User: The target is a DUF1579 domain-containing protein from a Calditrichota bacterium, and the binder is a nanobody.

Target: MKNLLILLTLIPVFCFAQNKRLSIFDNLVGKTWVAEGVWQNGNPFKQEKTFEYSLDSTIVIANTLGFIDKTQTKFGKRNFGIRQYDKNSDSIRFWEFDVFGGLNTGTVLAEGKNLFYQYEYGGMQLTNMWEFVNDSIYNFKVGIRKNGRWAKLFLNTKFISSE

Starting binder: QVQLVESGGGSVQAGGSLRLSCAASGTTYSFFLMGWFRQAPGKEREGVAALMTKFSVPYYADSVKGRFTVSLDNAKNTVYLQMNSLKPEDTALYYCAAAVNPSKWKLSAKDFSYWGQGTQVTVSA

Predicted complex (target, then binder):
């Protein structure tokens, strides 16, 4: 009985230390984030995103509503994503599944309150940047980023939290 | 299932223009690439032009750069090849093709999963 009690009091401390690496998502979690914009090619961009901690805060789940058809006339479940800290690489990895059977994988870096999703798409090294403005607004940019600069921007918009 | 149907082929004199069309059907999702290949008698099939549909980024074989333009009408699910300043060496059977999975290769036939039956383009001197 006493030994089991001691073991139970140590488990929360270990989980807390593990979950500190995902705290970069704290401001995103529990809010609905909405963005509208236009891709560089003129196509509309519209998304609603939510984030939640799951499995004792060992992962973040991201759900995205957006255009689910090639003519951009239907709005529905567009993406499902997972973010997880990987001890072996000391990095936050992500998996982003889309409604078209696609999968993007890569890493998430934080610099201050800014988040950078880095991944490969069709041989291009892409970055999705969440640039912190305040607790309710991020600038959101997608493109090719080299040496801290945008070589190409495909999208430049904002996510705004709605209650 | 997925079908790709080409149209717009024909005969034209050198210096002329043609516009190929390819209508895609049988799928509700976008491809990674849609594009055009060609095969002349006695030659291997070669990539001509392709469009990365997500960002509308075009890729061209060196032999057609500046003369051909690839584009997509999302509403009609149709990819086009505008061919200007045609030369006799452009004579070939032209195939529409689509790739599902992202790849760094844009004009490599082995990365394309769906193929049309082809449309003939003949350019006379």
């Amino acid at each position: 009985m006493k030994n089991l009690l001691i073991l139970l009091t140590l488990i929360p401390v270990f989980c807390f230390a593990q979950n500190k690496r995902l705290s970069i998502f704290d401001n995103l979690v529990g809010k609905t984030w909405v963005a509208e914009g236009v891709w560089q090619n003129g196509n509309p961009f519209k998304q609603e995103k939510t984030f939640e901690y799951s499995l004792d805060s060992t992962i973040v789940i991201a759900n995205t509503l957006g255009f689910i058809d090639k003519t951009q006339t239907k709005f529905g479940k567009r993406n499902f994503g997972i973010r997880q800290y990987d001890k072996n690489s000391d990095s936050i990895r992500f998996w982003e599944f889309d409604v078209f059977g696609g999968l993007n994988t890569g890493t998430v870096l934080a610099e201050g309150k800014n988040l950078f999703y880095q991944y490969e798409y069709g041989g291009m090294q892409l970055t999705n940047m969440w640039e912190f403005v305040n607790d309710s607004i991020y600038n959101f940019k997608v493109g090719i980023r080299k040496n801290g600069r945008w070589a190409k921007l495909f999208l430049n918009t904002k996510f705004i939290s709605s209650e | 299932q997925v079908q790709l149907v080409e149209s717009g082929g024909g005969s034209v004199q050198a210096g002329g223009s043609l516009r190929l069309s390819c209508a895609a059907s049988g799928t509700t999702y976008s491809f990674f690439l849609m594009g055009w290949f060609r095969q002349a008698p006695g030659k291997e099939r070669e990539g001509v032009a392709a469009l990365m549909t997500k960002f509308s980024v075009p890729y061209y074989a060196d032999s057609v750069k500046g003369r051909f333009t690839v584009s997509l009408d999302n509403a009609k699910n149709t990819v086009y090849l505008q061919m200007n300043s045609l030369k006799p060496e452009d004579t070939a059977l032209y195939y529409c093709a689509a790739a599902v999975n992202p790849s760094k290769w844009k004009l490599s036939a082995k990365d394309f999963s769906y193929w049309g039956q082809g449309t003939q383009v003949t350019v006379s001197a």

Where do they meet?

Advisor: Mainly on target strands bearing W39, Y121, M124, L126 and F154, a hydrophobic patch, with loops contributing N41, K70, F100 and G122. Numbering is sequential along each chain. All structures and binding effects here are computed, not measured.

User: Binder F55, in CDR2, contacts that whole patch. Is the target predicted to be bound less tightly after F55L?

Advisor: Yes, far less tightly, by prediction. No reliable pose emerges; perhaps this design depends on the ring's broad surface. The starting binder remains the baseline.

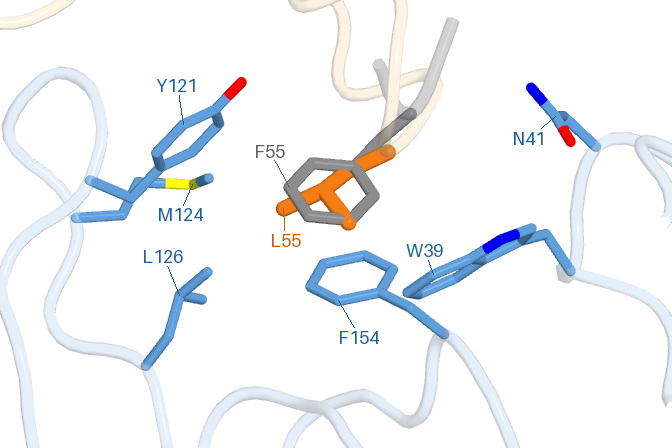
F55L near target W39, Y121 and F154, with the old side chain gray, the new one orange and target residues blue. In every panel, a dashed line is a polar contact in that particular model; a bond that most other predictions lack is treated as absent in the text.

User: Binder M52 rests on target Y121 and M124. Is the M52L mutant predicted to bind more tightly or more loosely than the baseline?

Advisor: Neither; it is predicted to bind about as well, so the baseline stays. Leucine meets target Y121 and G122 while binder V57 picks up target M124, which may even out the exchange.

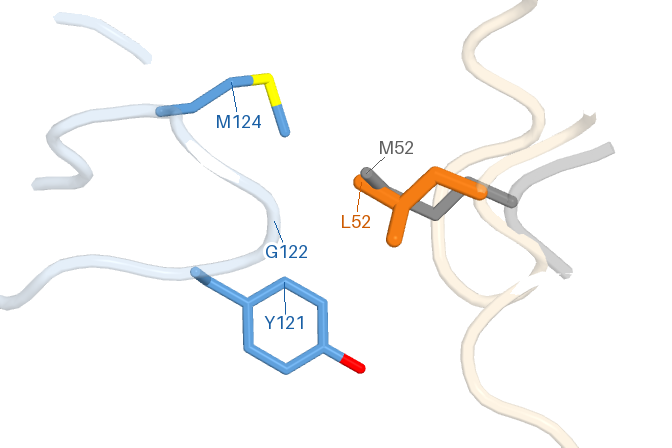
M52L beside target Y121, G122 and M124.

User: Would S30Y+M52F+V57T be expected to mature affinity? Besides M52, it replaces binder S30, which grazes target K70 and F100, and binder V57, which grazes target F154.

Advisor: No, predicted affinity erodes sharply. The new side chains meet target F100, G122 and M124 respectively, but binder position 52 loses target Y121, binder Y29 loses target F100, and binder F32 loses target G122. The added bulk may disturb neighbouring packing.

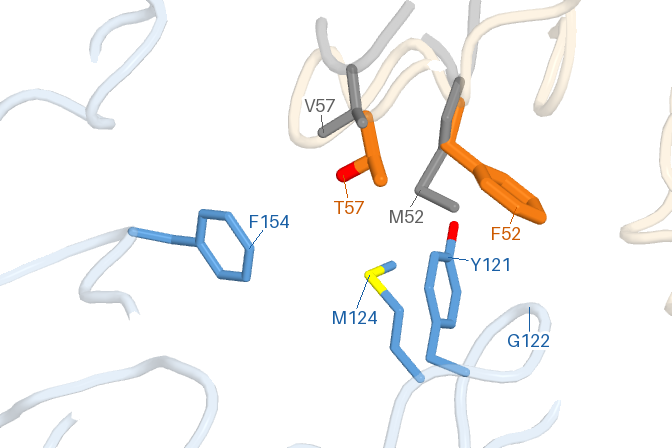
M52F and V57T with target Y121, G122, M124 and F154.

User: Should we expect improvement from T28S+F32H+F55R? Binder T28 skims target D69, K70 and F100, while binder F32 lies against target Y121 and G122.

Advisor: No, expect a steep decline, with no dependable pose. Arginine's charge plausibly suits the hydrophobic patch poorly, though the edits aren't separated.

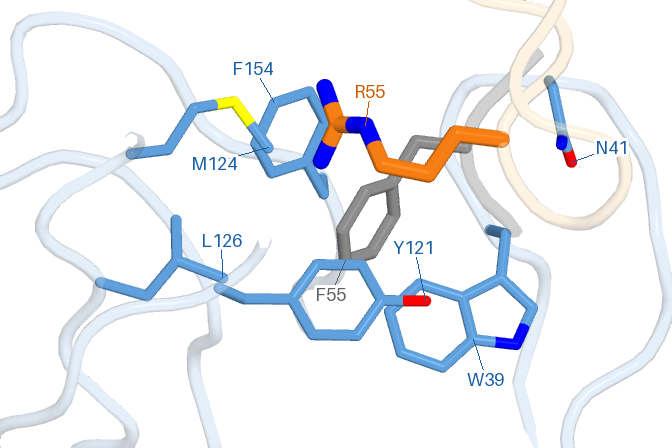
F55R overlaid on the earlier pose, near target W39, Y121 and F154.

User: What is the verdict on T53G+S56R+S103L? Binder T53 brushes target N41, binder S56 hydrogen-bonds to it, and binder S103 brushes target G122 and G123.

Advisor: Very unfavourable; predicted binding drops steeply. The mutant's placement is uncertain, so contacts can't explain it, though losing serine's hydrogen bond could contribute.

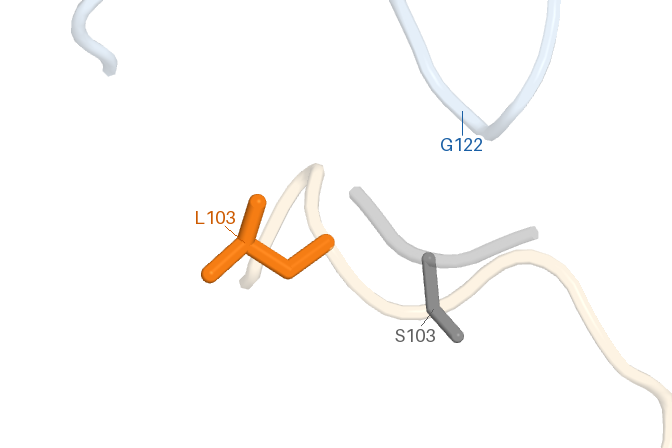
S103L overlaid on the earlier pose, beside target G122.

User: Is L33I+K54A+S103G expected to bind more tightly than the baseline? Binder L33 has no lasting target contact; binder K54 leans on target Y121 and shares a backbone hydrogen bond with target N41.

Advisor: No, modelled binding is weaker. Alanine keeps both interactions, the other edited positions change little, and binder V57 gains target M124. The contacts leave this loss unexplained.

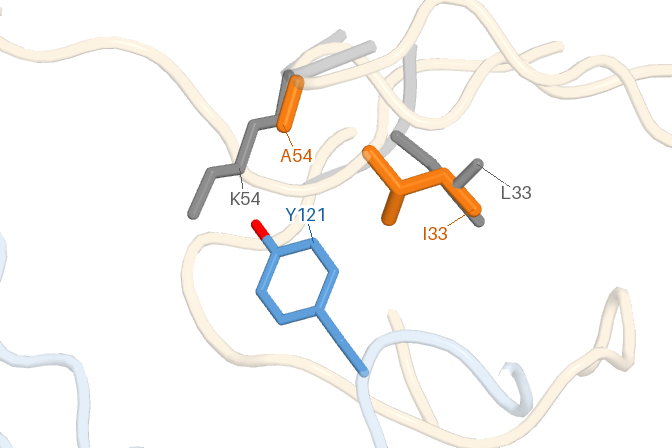
K54A and L33I with target Y121.

User: F32T+F55D+V57W replaces two binder rings that touch target Y121, plus the valine near target F154. Is the target expected to be bound less tightly?

Advisor: Yes, much less tightly in the prediction, which settles on no pose. Burying aspartate among hydrophobic residues is probably costly, although any of these edits could contribute.

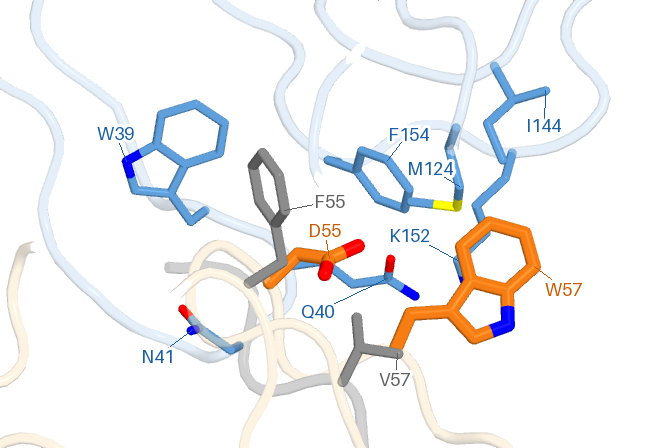
F55D and V57W near target W39, M124 and F154.

User: S30Q+T53I+F55W alters two lightly engaged binder residues and enlarges the ring on the target's hydrophobic patch. Is predicted binding tighter or looser?

Advisor: Far looser, as computed, and without a trustworthy pose. Tryptophan is hydrophobic too, so shape may matter, but its effect isn't isolated.

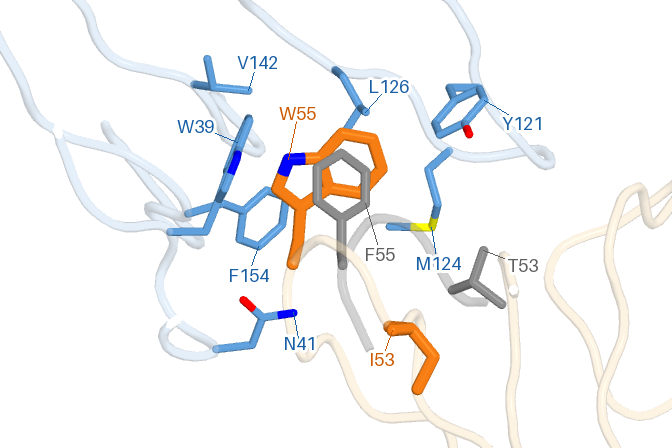
F55W and T53I near target W39, N41, Y121 and F154.

User: Would F55K alone, replacing that same ring, be predicted to mature affinity?

Advisor: No, it severely erodes predicted affinity. No clear binding arrangement emerges. The patch probably offers little to repay stripping water from lysine's charge.

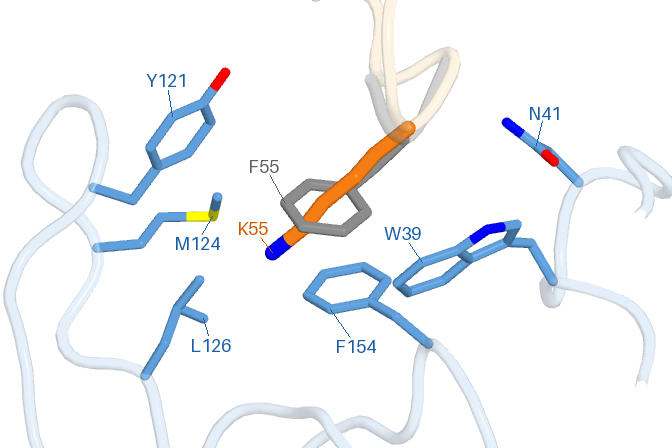
F55K overlaid on the earlier pose, near target W39, Y121 and F154.

User: Should we expect M52L+P102H+S103G to improve the binder? Its M52 and P102 both touch target Y121, and its S103 skims target G122 and G123.

Advisor: Yes, improvement is expected, and this becomes the baseline. Binder H102, in CDR3, contacts target G102 and Y121 and hydrogen-bonds to target N104. Binder L52 meets target Y121 and G122, and binder Y59 bonds to the latter's backbone. Histidine's combination of packing and polar bonding may help, but no mutant isolates it.

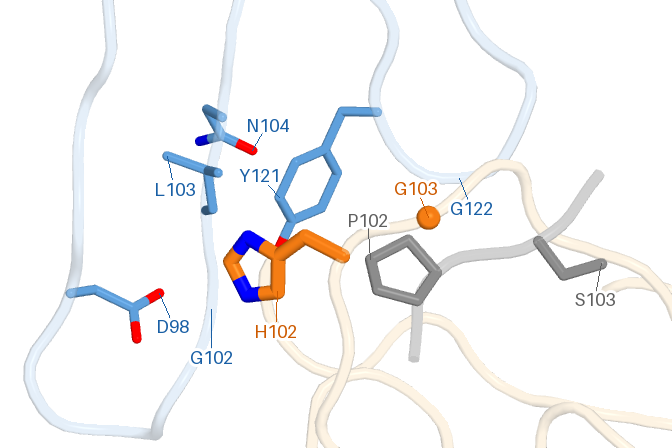
P102H and S103G near target G102, N104, Y121 and G122.

User: What verdict does F55L get on this baseline, where binder F55 still touches target W39, Y121, M124, L126 and F154?

Advisor: Favourable; predicted binding goes up, and the edit is kept. Leucine retains only target W39, Y121 and F154, and binder K54 leaves target Y121, so contacts don't explain the gain. Since the same edit badly hurts the starting design, its effect appears to depend on the changes at binder positions 52, 102 or 103.

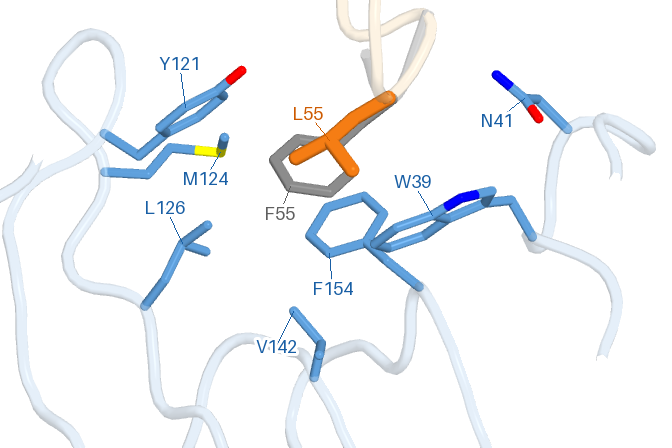
F55L among target W39, Y121, M124 and F154.

User: Binder T27, in CDR1, has a backbone hydrogen bond with target K70. Is T27E predicted to bind more tightly than the new baseline?

Advisor: No, predicted binding is weaker. Despite its opposite charge, glutamate hardly reaches that lysine. The backbone bonds from binder positions 27 and 28 disappear, and binder Y29 leaves target V99, suggesting the loop shifts.

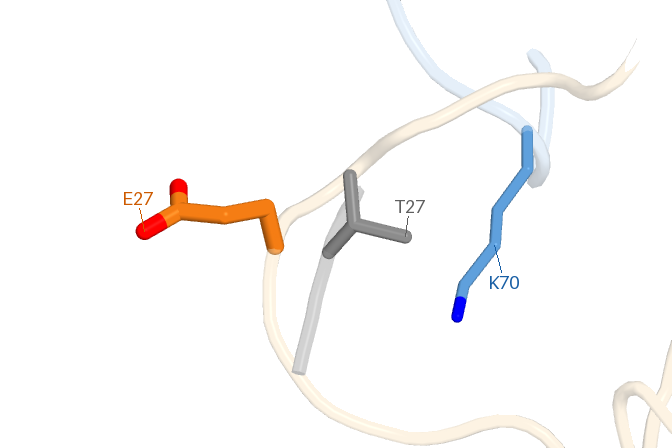
T27E beside target K70.

User: Will Y29R+S30Q+H102R loosen modelled binding? Binder Y29 now rests on target V99 and F100, binder S30 on target F100, and binder H102 engages target G102, L103 and N104.

Advisor: Yes, looser binding is predicted. Binder R102 keeps the bond to target N104 and adds a salt bridge with target D98, but binder position 29 loses target V99 and binder K104 loses target E120. Lost packing may outweigh the new charge pair.

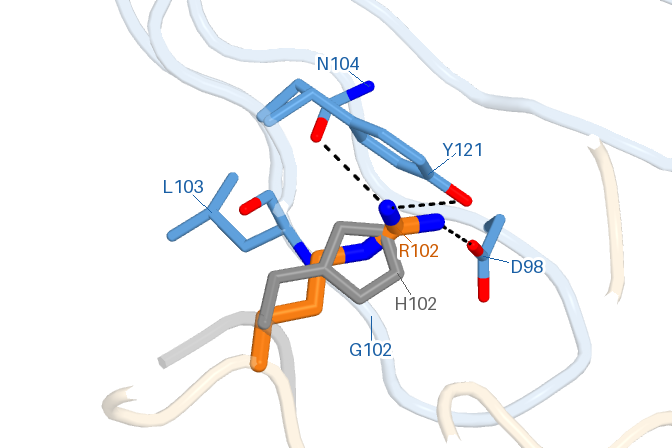
H102R near target D98, G102, N104 and Y121.

User: Is S30G+L52S+K54Y expected to be tighter or looser? Binder S30 touches target F100, and binder L52 target Y121 and G122. Binder K54 engages target W39 and N41, near the similarly charged target R78.

Advisor: Much looser, by prediction, with no convincing pose. Any relief of charge repulsion may be outweighed by shrinking two packing side chains or accommodating tyrosine.

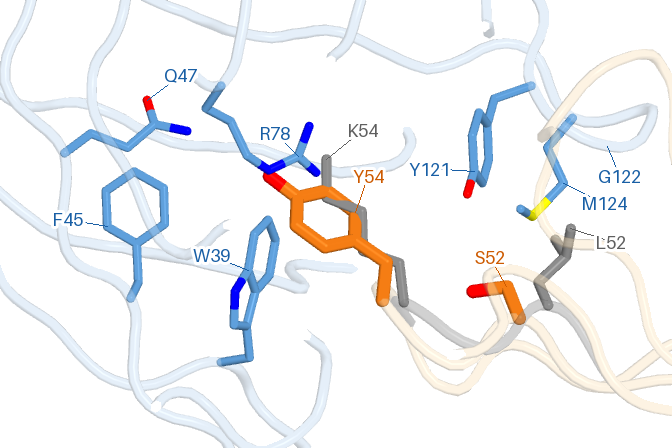
K54Y and L52S near target W39, R78 and Y121.

User: Would S30N, replacing only that serine against target F100, be expected to mature affinity?

Advisor: No, computed affinity falls. Asparagine touches both target K70 and F100, yet binder Y29 loses target V99. The larger residue may nudge its neighbour away.

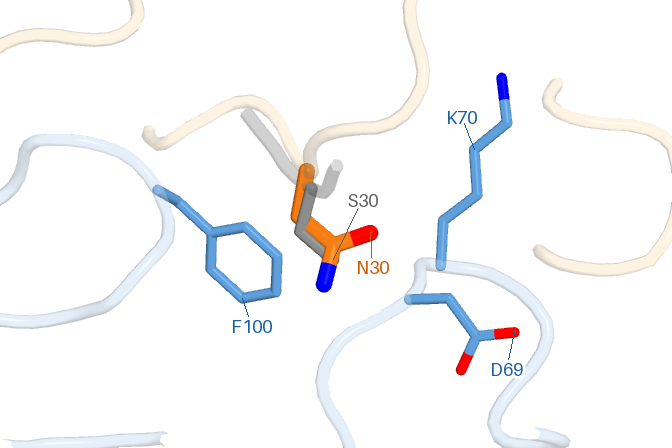
S30N with target D69, K70 and F100.

User: Should T28I+S30G+S56E improve things? The original binder residues respectively bond backbone-to-backbone with target K70, touch target F100 and hydrogen-bond to target N41.

Advisor: No, expect a large decline. Binder E56 still bonds to target N41 but no longer packs against it. CDR1 loses its backbone bonds to target K70 and its contact with target V99, and binder H102 loses target G102. A displaced CDR1 may account for part of this.

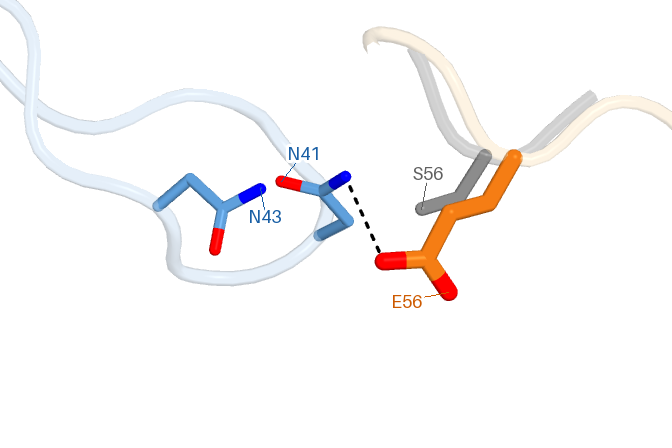
S56E beside target N41 and N43.

User: What is the verdict on T27I, at the binder threonine with the backbone bond to target K70?

Advisor: Unfavourable; modelled binding goes down. That bond disappears, and binder Y29, S30 and K104 lose target V99, F100 and E120 respectively. With glutamate also worse here, small, polar threonine may help position the loop.

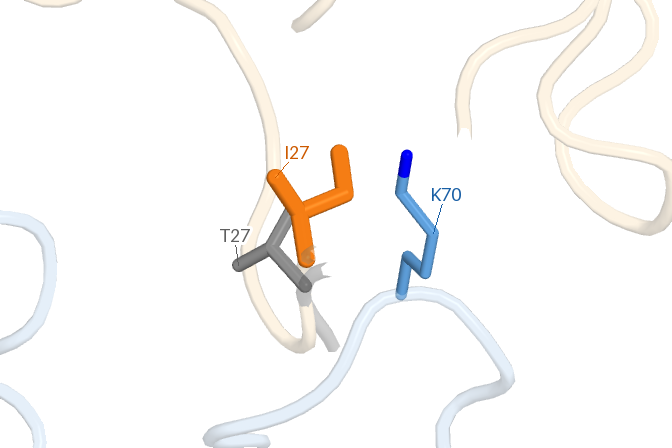
T27I beside target K70.

User: Which design comes out best overall?

Advisor: M52L+F55L+P102H+S103G, predicted to bind far better than the start, with a confidently modelled interface.

Its sequence: QVQLVESGGGSVQAGGSLRLSCAASGTTYSFFLMGWFRQAPGKEREGVAALLTKLSVPYYADSVKGRFTVSLDNAKNTVYLQMNSLKPEDTALYYCAAAVNHGKWKLSAKDFSYWGQGTQVTVSA

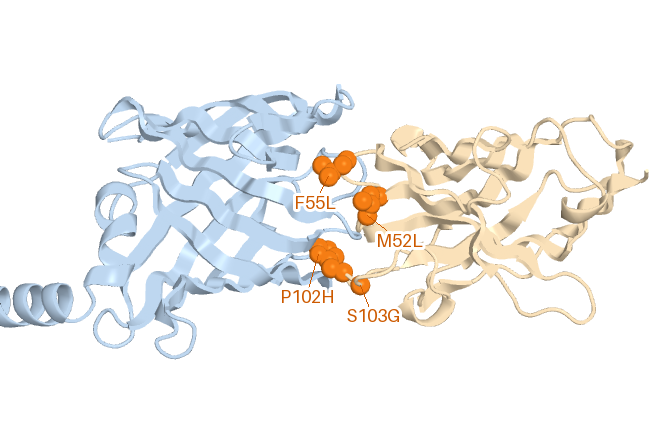
The final complex, with the target pale blue, the binder pale orange and side chains differing from the start as orange spheres.

User: What does this target want from a binder?

Advisor: The predictions favour hydrophobic binder residues over the target's W39, Y121, M124 and F154: F32, L52, L55 and V57. Leucine at binder position 55 is favoured only after the other retained edits; in the starting design, phenylalanine does far better.

Around that core, they favour binder H102, alongside G103, bonding to target N104, and binder K54 and S56 bonding to target N41. In CDR1, they favour small, polar T27, T28 and S30, with backbone bonds to target K70, and aromatic binder Y29 against target V99 and F100.

They argue against charge at binder position 55, edits that disturb CDR1, and assuming that a new salt bridge will repay lost packing.